The target is a carboxymuconolactone decarboxylase family protein from Actinomycetes. The binding site is mostly helical and mixes charged and hydrophobic side chains. Everything said here about structures and binding outcomes comes from computation, not measurement.

Target sequence: MTTPTRPQADRPPFLDKTNPDVFAALGDVAGQVSDACEAAGLDRVDIELLNVAISQRNGCAYCTDLHTRRARKAGADQQLLDALPVWGESALFTDRQRAILDLGLTITSLPSPRRRRRAIRAGRRHLTVDQLAAVEWSAILMNAFNRVSIMSEHPVKRRSTPKNKG

The binder is a 121-residue nanobody that starts as: QVQLQESGGGLVQAGGSLRLSCTYSGQKLGLYKAGWFRQAPGKERETVATIRYRDGSTQYADAVKGRFTISRDNAKDTVYLEMNSLKPEDTAVYYCASKATDDFMWLEYNWGQGTQVTVSS

This is the structural model for those sequences.
């Protein structure tokens, strides 16, 4: 069952459709960040967990839907995803995953310099310099894409056909 | 969704040349880069060459530098691999692949079917 949409006159423009060259340039940056993640040897599960956590924090329904599905495809089980909003109270996450999540959410909220430095020091205990930088870029980009989708009111379609778990 | 079709493989003598082509179609908005990859019998698939759609910059595996050239023709929606000074070690199935940005983060390759290149001594 689909959710009723608002009248046409009340919908904001889709930023990706209104300025497709701008959105394409942002996509190229995302491609380079993806390459940096691969080159640094980061785990795709960990990056998709980060993407979900940031999207949940920012309240992006479209990005949460997309990246939850991608996290499952990459190997995250449902129990792990269920615990993600409360990852700080859960024993299911590894120390590396906790460091990645803490760093990305620190970038999302931009707290005091002391808190930011603490997150970086903790991250360096589990991540190489290249890995840490790629995580930071991933978090920066996820925040940008969250804003594009939120302000565009990108819809989330109801899926009526069950899908096989991978 | 981008569809990829390779052509140009075959049998060639050592020292010879081949040109592989990869024609892509379907929705092309958000394409990031294309590449050629190869897999020899009993070996892992490896990167041969990549080219970025936006600025045309290229990267090559050390084993093929100076002998292979990747290029594109936007008017024909085609990516090429010019292979010169071929060696028996270049024998492999060659795959064309591309990455798109439409999934926002950590892009996946879309793969072609592959084309056999065999270099005889």
């Amino acid at each position: 069952m689909t959710t009723p949409t608002r009248p046409q006159a009340d919908r904001p423009p889709f930023l990706d459709k209104t300025n497709p060259d701008v959105f394409a340039a942002l996509g190229d940056v995302a491609g380079q960040v993806s390459d940096a993640c691969e080159a640094a040897g980061l785990d795709r599960v960990d990056i998709e967990l980060l993407n979900v956590a940031i999207s949940q924090r920012n309240g992006c329904a479209y990005c949460t839907d997309l990246h939850t599905r991608r996290a499952r495809k990459a190997g995250a089980d449902q129990q792990l995803l269920d615990a993600l909003p409360v990852w700080g109270e859960s024993a299911l996450f590894t120390d590396r995953q906790r460091a990645i999540l803490d760093l990305g959410l620190t970038i999302t909220s931009l707290p005091s310099p002391r808190r930011r430095r603490r997150a970086i020091r903790a991250g360096r205990r589990h991540l190489t310099v290249d890995q840490l930088a790629a995580v930071e870029w991933s978090a920066i980009l996820m925040n940008a894409f969250n804003r594009v989708s939120i302000m565009s009111e990108h819809p989330v379609k109801r899926r009526s056909t069950p899908k096989n778990k991978g | 969704q981008v569809q990829l079709q390779e052509s140009g493989g075959g049998l060639v003598q050592a020292g010879g040349s081949l040109r592989l082509s990869c024609t892509y179609s379907g929705q092309k908005l958000g394409l990031y880069k294309a590449g050629w990859f190869r897999q020899a019998p009993g070996k892992e698939r490896e990167t041969v060459a990549t080219i970025r759609y936006r600025d045309g910059s290229t990267q090559y595996a050390d084993a093929v530098k100076g002998r292979f050239t990747i290029s594109r023709d936007n008017a024909k929606d085609t990516v090429y691999l010019e292979m010169n000074s071929l060696k028996p070690e270049d024998t492999a199935v060659y795959y064309c692949a591309s990455k798109a940005t439409d999934d926002f983060m950590w892009l996946e390759y879309n793969w072609g079917q592959g084309t056999q290149v065999t270099v005889s001594s």

Numbering runs sequentially along each chain, not by an antibody scheme. Each step makes substitutions in the binder and is compared with the working design, the best so far.

Problem 1. Binder Arg54 in CDR2 rests on target Ala25 and Asp28, and Asp103 in CDR3 forms a salt bridge with target Arg70. How would R54L + D103F change engagement with the target?

Solution. Predicted engagement strengthens, and both substitutions enter the working design. Leu54 keeps the same neighbors, while Phe103 settles among target Phe23, Tyr62, Phe145, Val148 and His154. Burying a ring in this aromatic pocket may outweigh the lost salt bridge, though neither substitution is tested alone.

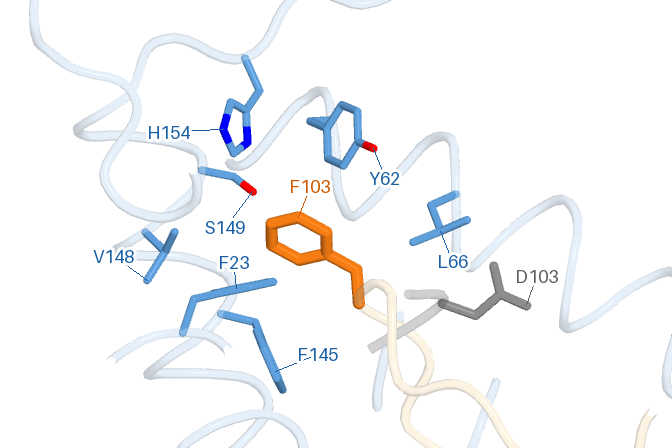
D103F near target Phe23, Tyr62, Phe145 and His154, with the old side chain gray, the new one orange and target residues blue. Dashes in these pictures mark polar contacts in a single prediction; a bond that most other predictions lack is treated as absent in the text.

Problem 2. Binder Tyr32 in CDR1 lies against target Asp28, Gly31, Gln32 and Asp35, hydrogen bonding to the last. Thr101 in CDR3 touches target Gly27. Would Y32R + T101S tighten or loosen the grip?

Solution. The modelled grip loosens greatly, and the pair is dropped. No reliable binding arrangement emerges. Arginine might seem suited to the nearby aspartates, but it may be a poor replacement for a flat ring on a helix. The serine could also contribute.

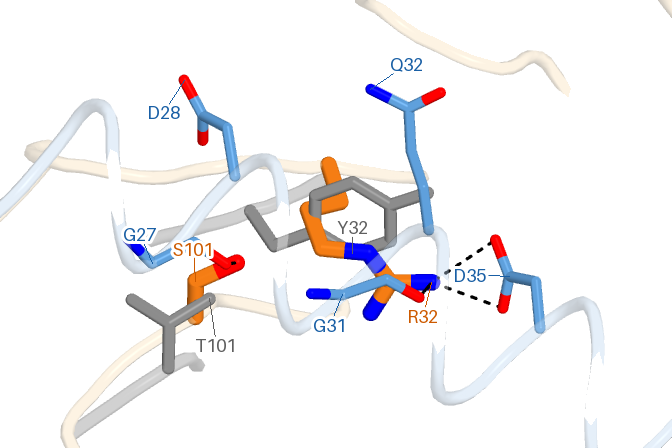
Y32R and T101S beside target Gly27, Asp28, Gly31 and Asp35.

Problem 3. Binder Tyr32 has those same contacts, and Phe104 in CDR3 leans on target Leu66 and Arg70. Would Y32W + F104W likely compromise the hold?

Solution. Yes, the predicted hold suffers badly, so neither is kept. Trp32 loses the hydrogen bond to target Asp35. Trp104 moves in among target Ala30, Val33, Ser34, Ser138, Leu141, Met142 and Phe145. The missing bond or crowding by the larger rings could be responsible.

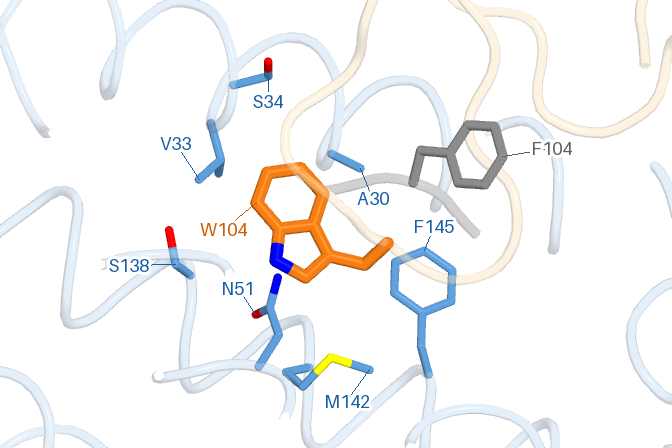
F104W with target Ala30, Val33, Met142 and Phe145.

Problem 4. Binder Leu107 in CDR3 touches target Gly31 and Ser34, and its backbone hydrogen bonds to Ser34. How would L107H change engagement?

Solution. Computed engagement stays about the same, and leucine remains. His107 gives up the packing but keeps the backbone bond, which suggests that the main chain matters more here.

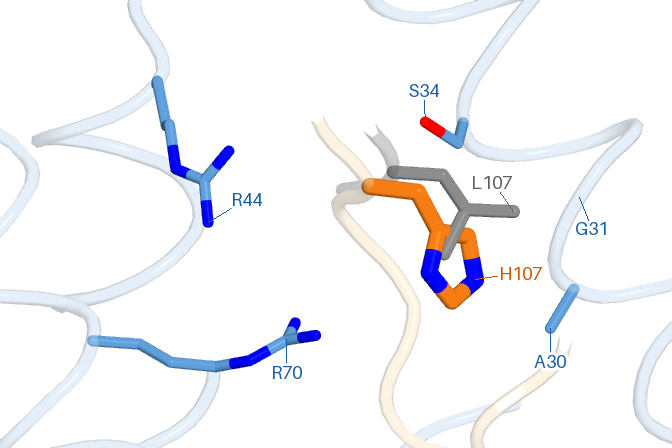
L107H near target Gly31, Ser34 and Arg44.

Problem 5. Binder Tyr32 covers the target helix at Gly31 and hydrogen bonds to Asp35. Would Y32Q tighten or loosen the grip?

Solution. It is predicted to loosen it sharply, and tyrosine stays. The model cannot place the binder with confidence. This substitution stands alone, so position 32 clearly matters. Glutamine can donate a hydrogen bond, but it probably cannot cover the surface that the small glycine leaves open.

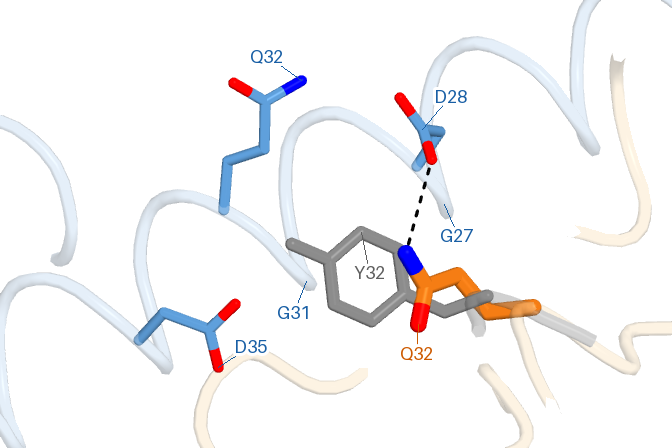
Y32Q beside target Asp28, Gly31, Gln32 and Asp35.

Problem 6. Binder Leu54 touches target Ala25 and Asp28, while Phe104 touches target Leu66 and Arg70. Would L54P + F104Y likely compromise the hold?

Solution. Yes, the computed hold weakens, and both are set aside. Pro54 retains only Asp28, while Tyr104 keeps both neighbors. Proline may constrain CDR2 unfavorably, but an effect of the added hydroxyl cannot be excluded.

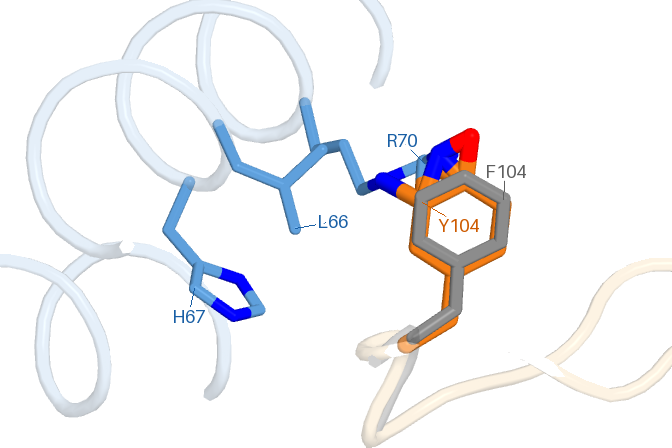
F104Y with target Leu66, His67 and Arg70.

Problem 7. Binder Tyr32 spans target Asp28 to Asp35, and Glu108 in CDR3 forms a salt bridge with target Arg44. How would Y32S + E108M change engagement?

Solution. Predicted engagement falls steeply, leaving the working design as it is. No dependable complex is found. Serine removes the ring and methionine removes the charge. Given step 5, the first loss could be enough.

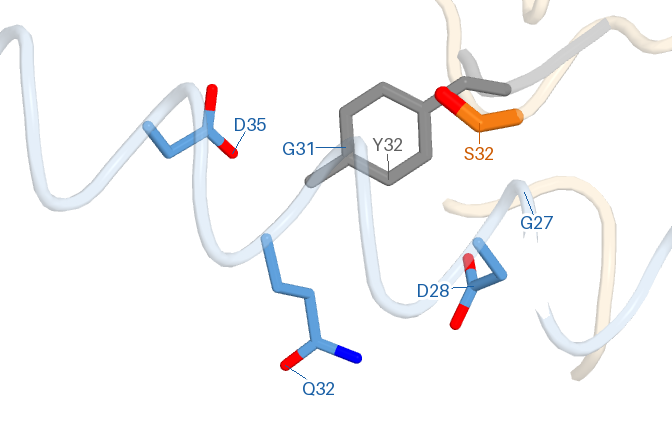
Y32S near target Asp28, Gly31 and Asp35.

Problem 8. Binder Phe104 rests on target Leu66 and Arg70. Trp106, also in CDR3, contacts target Cys37, Glu38, Leu42, Arg44 and Ile47. Would F104G + W106Y tighten or loosen the grip?

Solution. The modelled grip tightens, and both are carried forward. Gly104 only grazes the target. Tyr106 keeps most of the packing and hydrogen bonds to the backbone of target Leu42. Binder Thr101 now reaches target Phe23 and Phe145, and binder Leu29 reaches target Lys17. Less bulk may let the loop seat better, but the credit belongs to the pair.

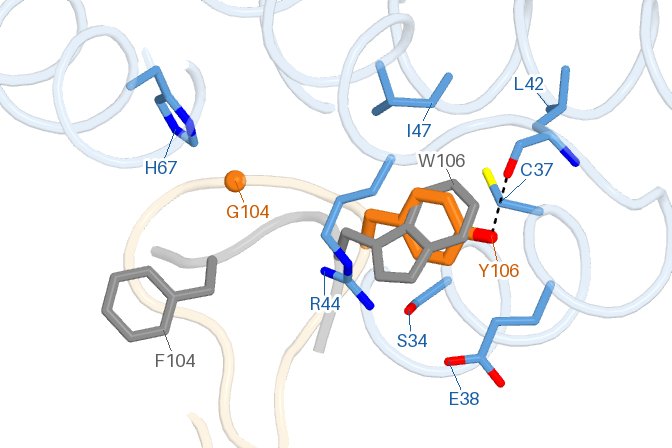
W106Y and F104G with target Cys37, Leu42, Arg44, Ile47 and His67.

Problem 9. Binder Leu29 in CDR1 touches target Lys17, Pro20 and Phe23. Tyr106 lies among target Cys37, Glu38, Arg44 and Ile47 and bonds to Leu42. Would L29G + Y106G likely compromise the hold?

Solution. Unlikely; the predicted hold is about the same, and the pair is not adopted. Gly29 has no lasting contact, and Gly106 keeps only a backbone bond to target Arg44. Binder residue 105 gains a backbone bond to target Asn51, but the contacts do not really explain why so much lost packing costs so little.

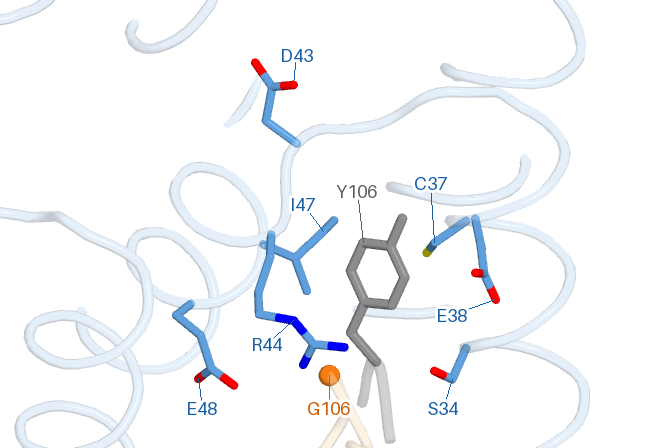
Y106G near target Cys37, Glu38, Arg44 and Ile47.

Problem 10. Binder Arg52 in CDR2 forms a salt bridge with target Asp28 and touches target Gln32. How would R52H change engagement?

Solution. It weakens predicted engagement, so arginine stays. His52 scarcely reaches Asp28. Being shorter and mostly uncharged, histidine probably cannot sustain the salt bridge.

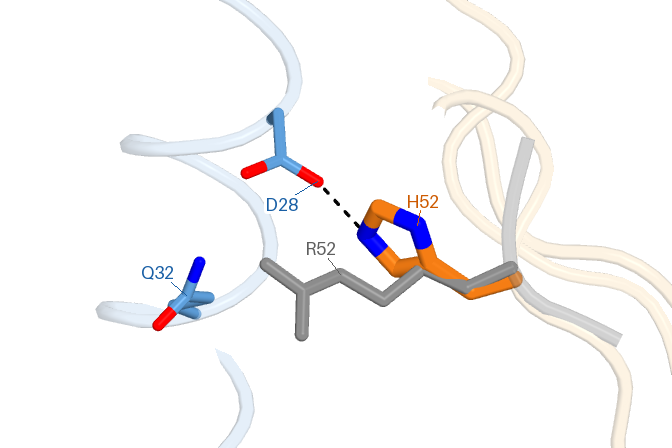
R52H with target Asp28 and Gln32.

Problem 11. Binder Leu54 touches target Asp28, and Tyr106 lies between target Cys37 and Ile47, bonded to the Leu42 backbone. Would L54F + Y106H tighten or loosen the grip?

Solution. The computed grip loosens, and neither is retained. Phe54 adds contact with target Ala25. His106 hydrogen bonds to target Arg44 but loses Cys37, Glu38 and Leu42, and binder Leu107 loses its bond to target Ser34. Since glycine at 106 is tolerated in step 9, a disturbed loop or the new phenylalanine is a likelier cause than lost packing alone.

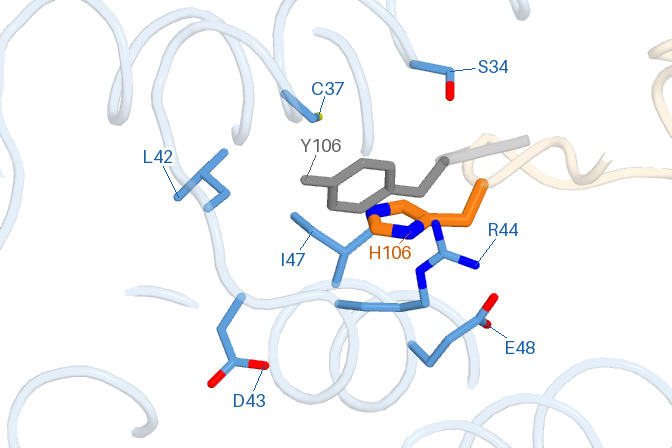
Y106H near target Cys37, Leu42, Arg44 and Ile47.

Problem 12. Binder Leu31 in CDR1 just brushes target Ala24, while Tyr32 lies over target Gly31 and bonds to Asp35. Would L31I + Y32R likely compromise the hold?

Solution. Yes, severely in the prediction, and the pair is discarded. The binder's position again becomes uncertain. Isoleucine is not tested alone, but the resemblance to step 2 points toward the replacement of tyrosine.

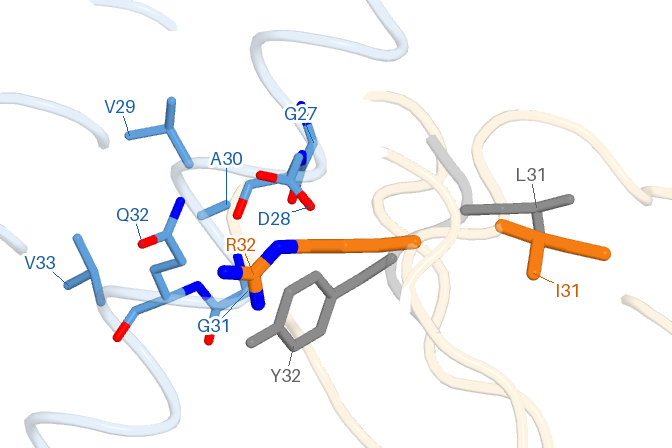
Y32R and L31I, laid onto the earlier design's pose, beside target Gly27, Asp28, Gly31 and Gln32.

Problem 13. Binder Gly30 in CDR1 skims target Phe23 and Gly27, and Gly104 skims target Ala30, His67, Met142 and Phe145. How would G30Y + G104S change engagement?

Solution. Predicted engagement is essentially unchanged, and both glycines remain. Tyr30 finds no stable partner, while Ser104 hydrogen bonds to target Arg70. That gain may be offset as binder Leu29 and Thr101 lose contact with target Phe23.

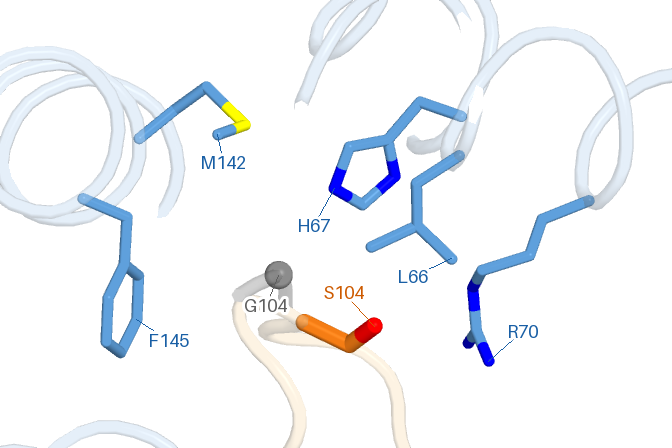
G104S with target Leu66, His67, Arg70 and Met142.

Problem 14. Binder Gly104 makes only light contact. Leu107 touches target Gly31 and Ser34, with backbone bonds to Ser34 and Arg44. Would G104R + L107N tighten or loosen the grip?

Solution. The modelled grip loosens, so the working design stands. The binder shifts: Arg104 lies against target Tyr62 and Leu66, and Asn107 loses the backbone bond to Ser34. A long, positive side chain near target Arg70 may displace the loop, though asparagine could share the blame.

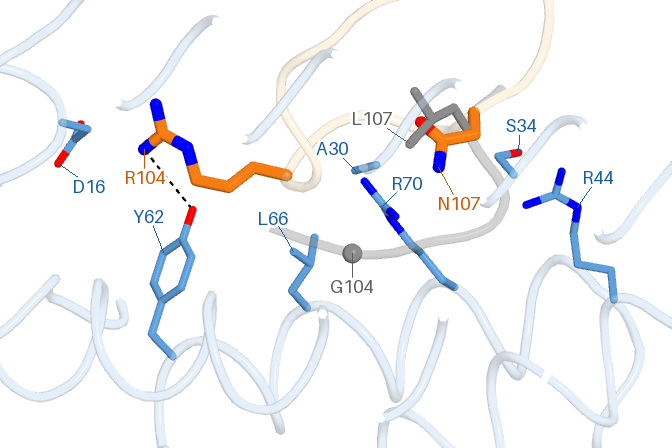
L107N and G104R with target Ser34, Arg44, Tyr62, Leu66 and Arg70.

Problem 15. Binder Met105 in CDR3 sits among target Ala30, Val33, Ser138, Leu141 and Phe145. Would M105T likely compromise the hold?

Solution. Unlikely; the predicted hold tightens, and threonine is kept. Thr105 still packs against Ser138, Leu141 and Phe145, hydrogen bonds to target Asn51 and Ser138, and pairs its backbone with that of target Ser34. This largely hydrophobic pocket appears to reward a compact residue that also satisfies its polar groups.

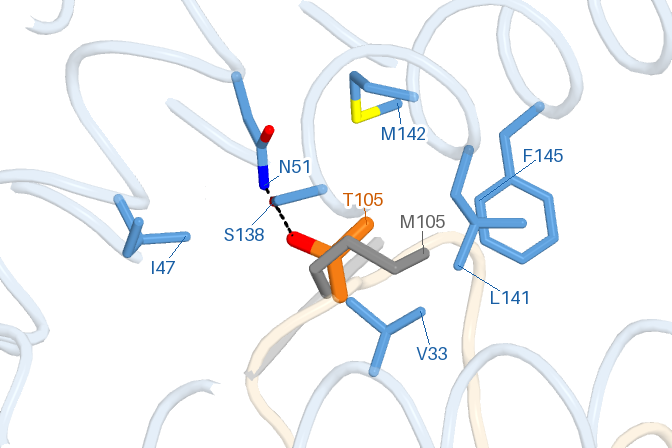
M105T among target Val33, Asn51, Ser138, Leu141 and Phe145.

The best design carries R54L + D103F + F104G + M105T + W106Y. Its interface is modelled with confidence, and its predicted binding is far better than that of the starting design.

Final sequence: QVQLQESGGGLVQAGGSLRLSCTYSGQKLGLYKAGWFRQAPGKERETVATIRYLDGSTQYADAVKGRFTISRDNAKDTVYLEMNSLKPEDTAVYYCASKATDFGTYLEYNWGQGTQVTVSS

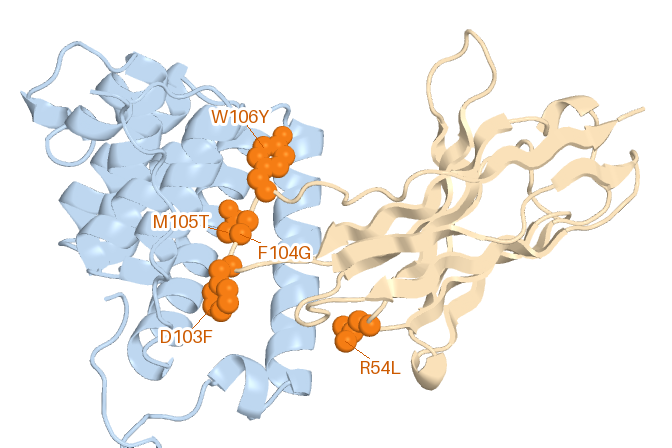
The final complex, with the target pale blue, the binder pale orange and side chains that differ from the start as orange spheres.

Against this target, the predictions favor keeping binder Tyr32 over target Gly31 and Asp35, and binder Arg52 paired with target Asp28. In CDR3 they favor phenylalanine at 103 for the aromatic pocket, a small residue at 104, and threonine at 105 to meet target Asn51 and Ser138. Tyrosine suits 106, although backbone bonds from 106 and 107 to target Arg44 and Ser34 may matter more than those side chains. Around this core, the best design has leucine at 54 and salt bridges from binder Lys99 to target Asp35 and Glu38, Asp102 to target Arg70, and Glu108 to target Arg44 and Lys73, none of which is tested alone.

Above all, the predictions argue against replacing Tyr32, and then against shortening Arg52 to histidine. Bulk at 104, proline or phenylalanine at 54, histidine at 106 and asparagine at 107 also look unfavorable, though that evidence comes only from paired substitutions.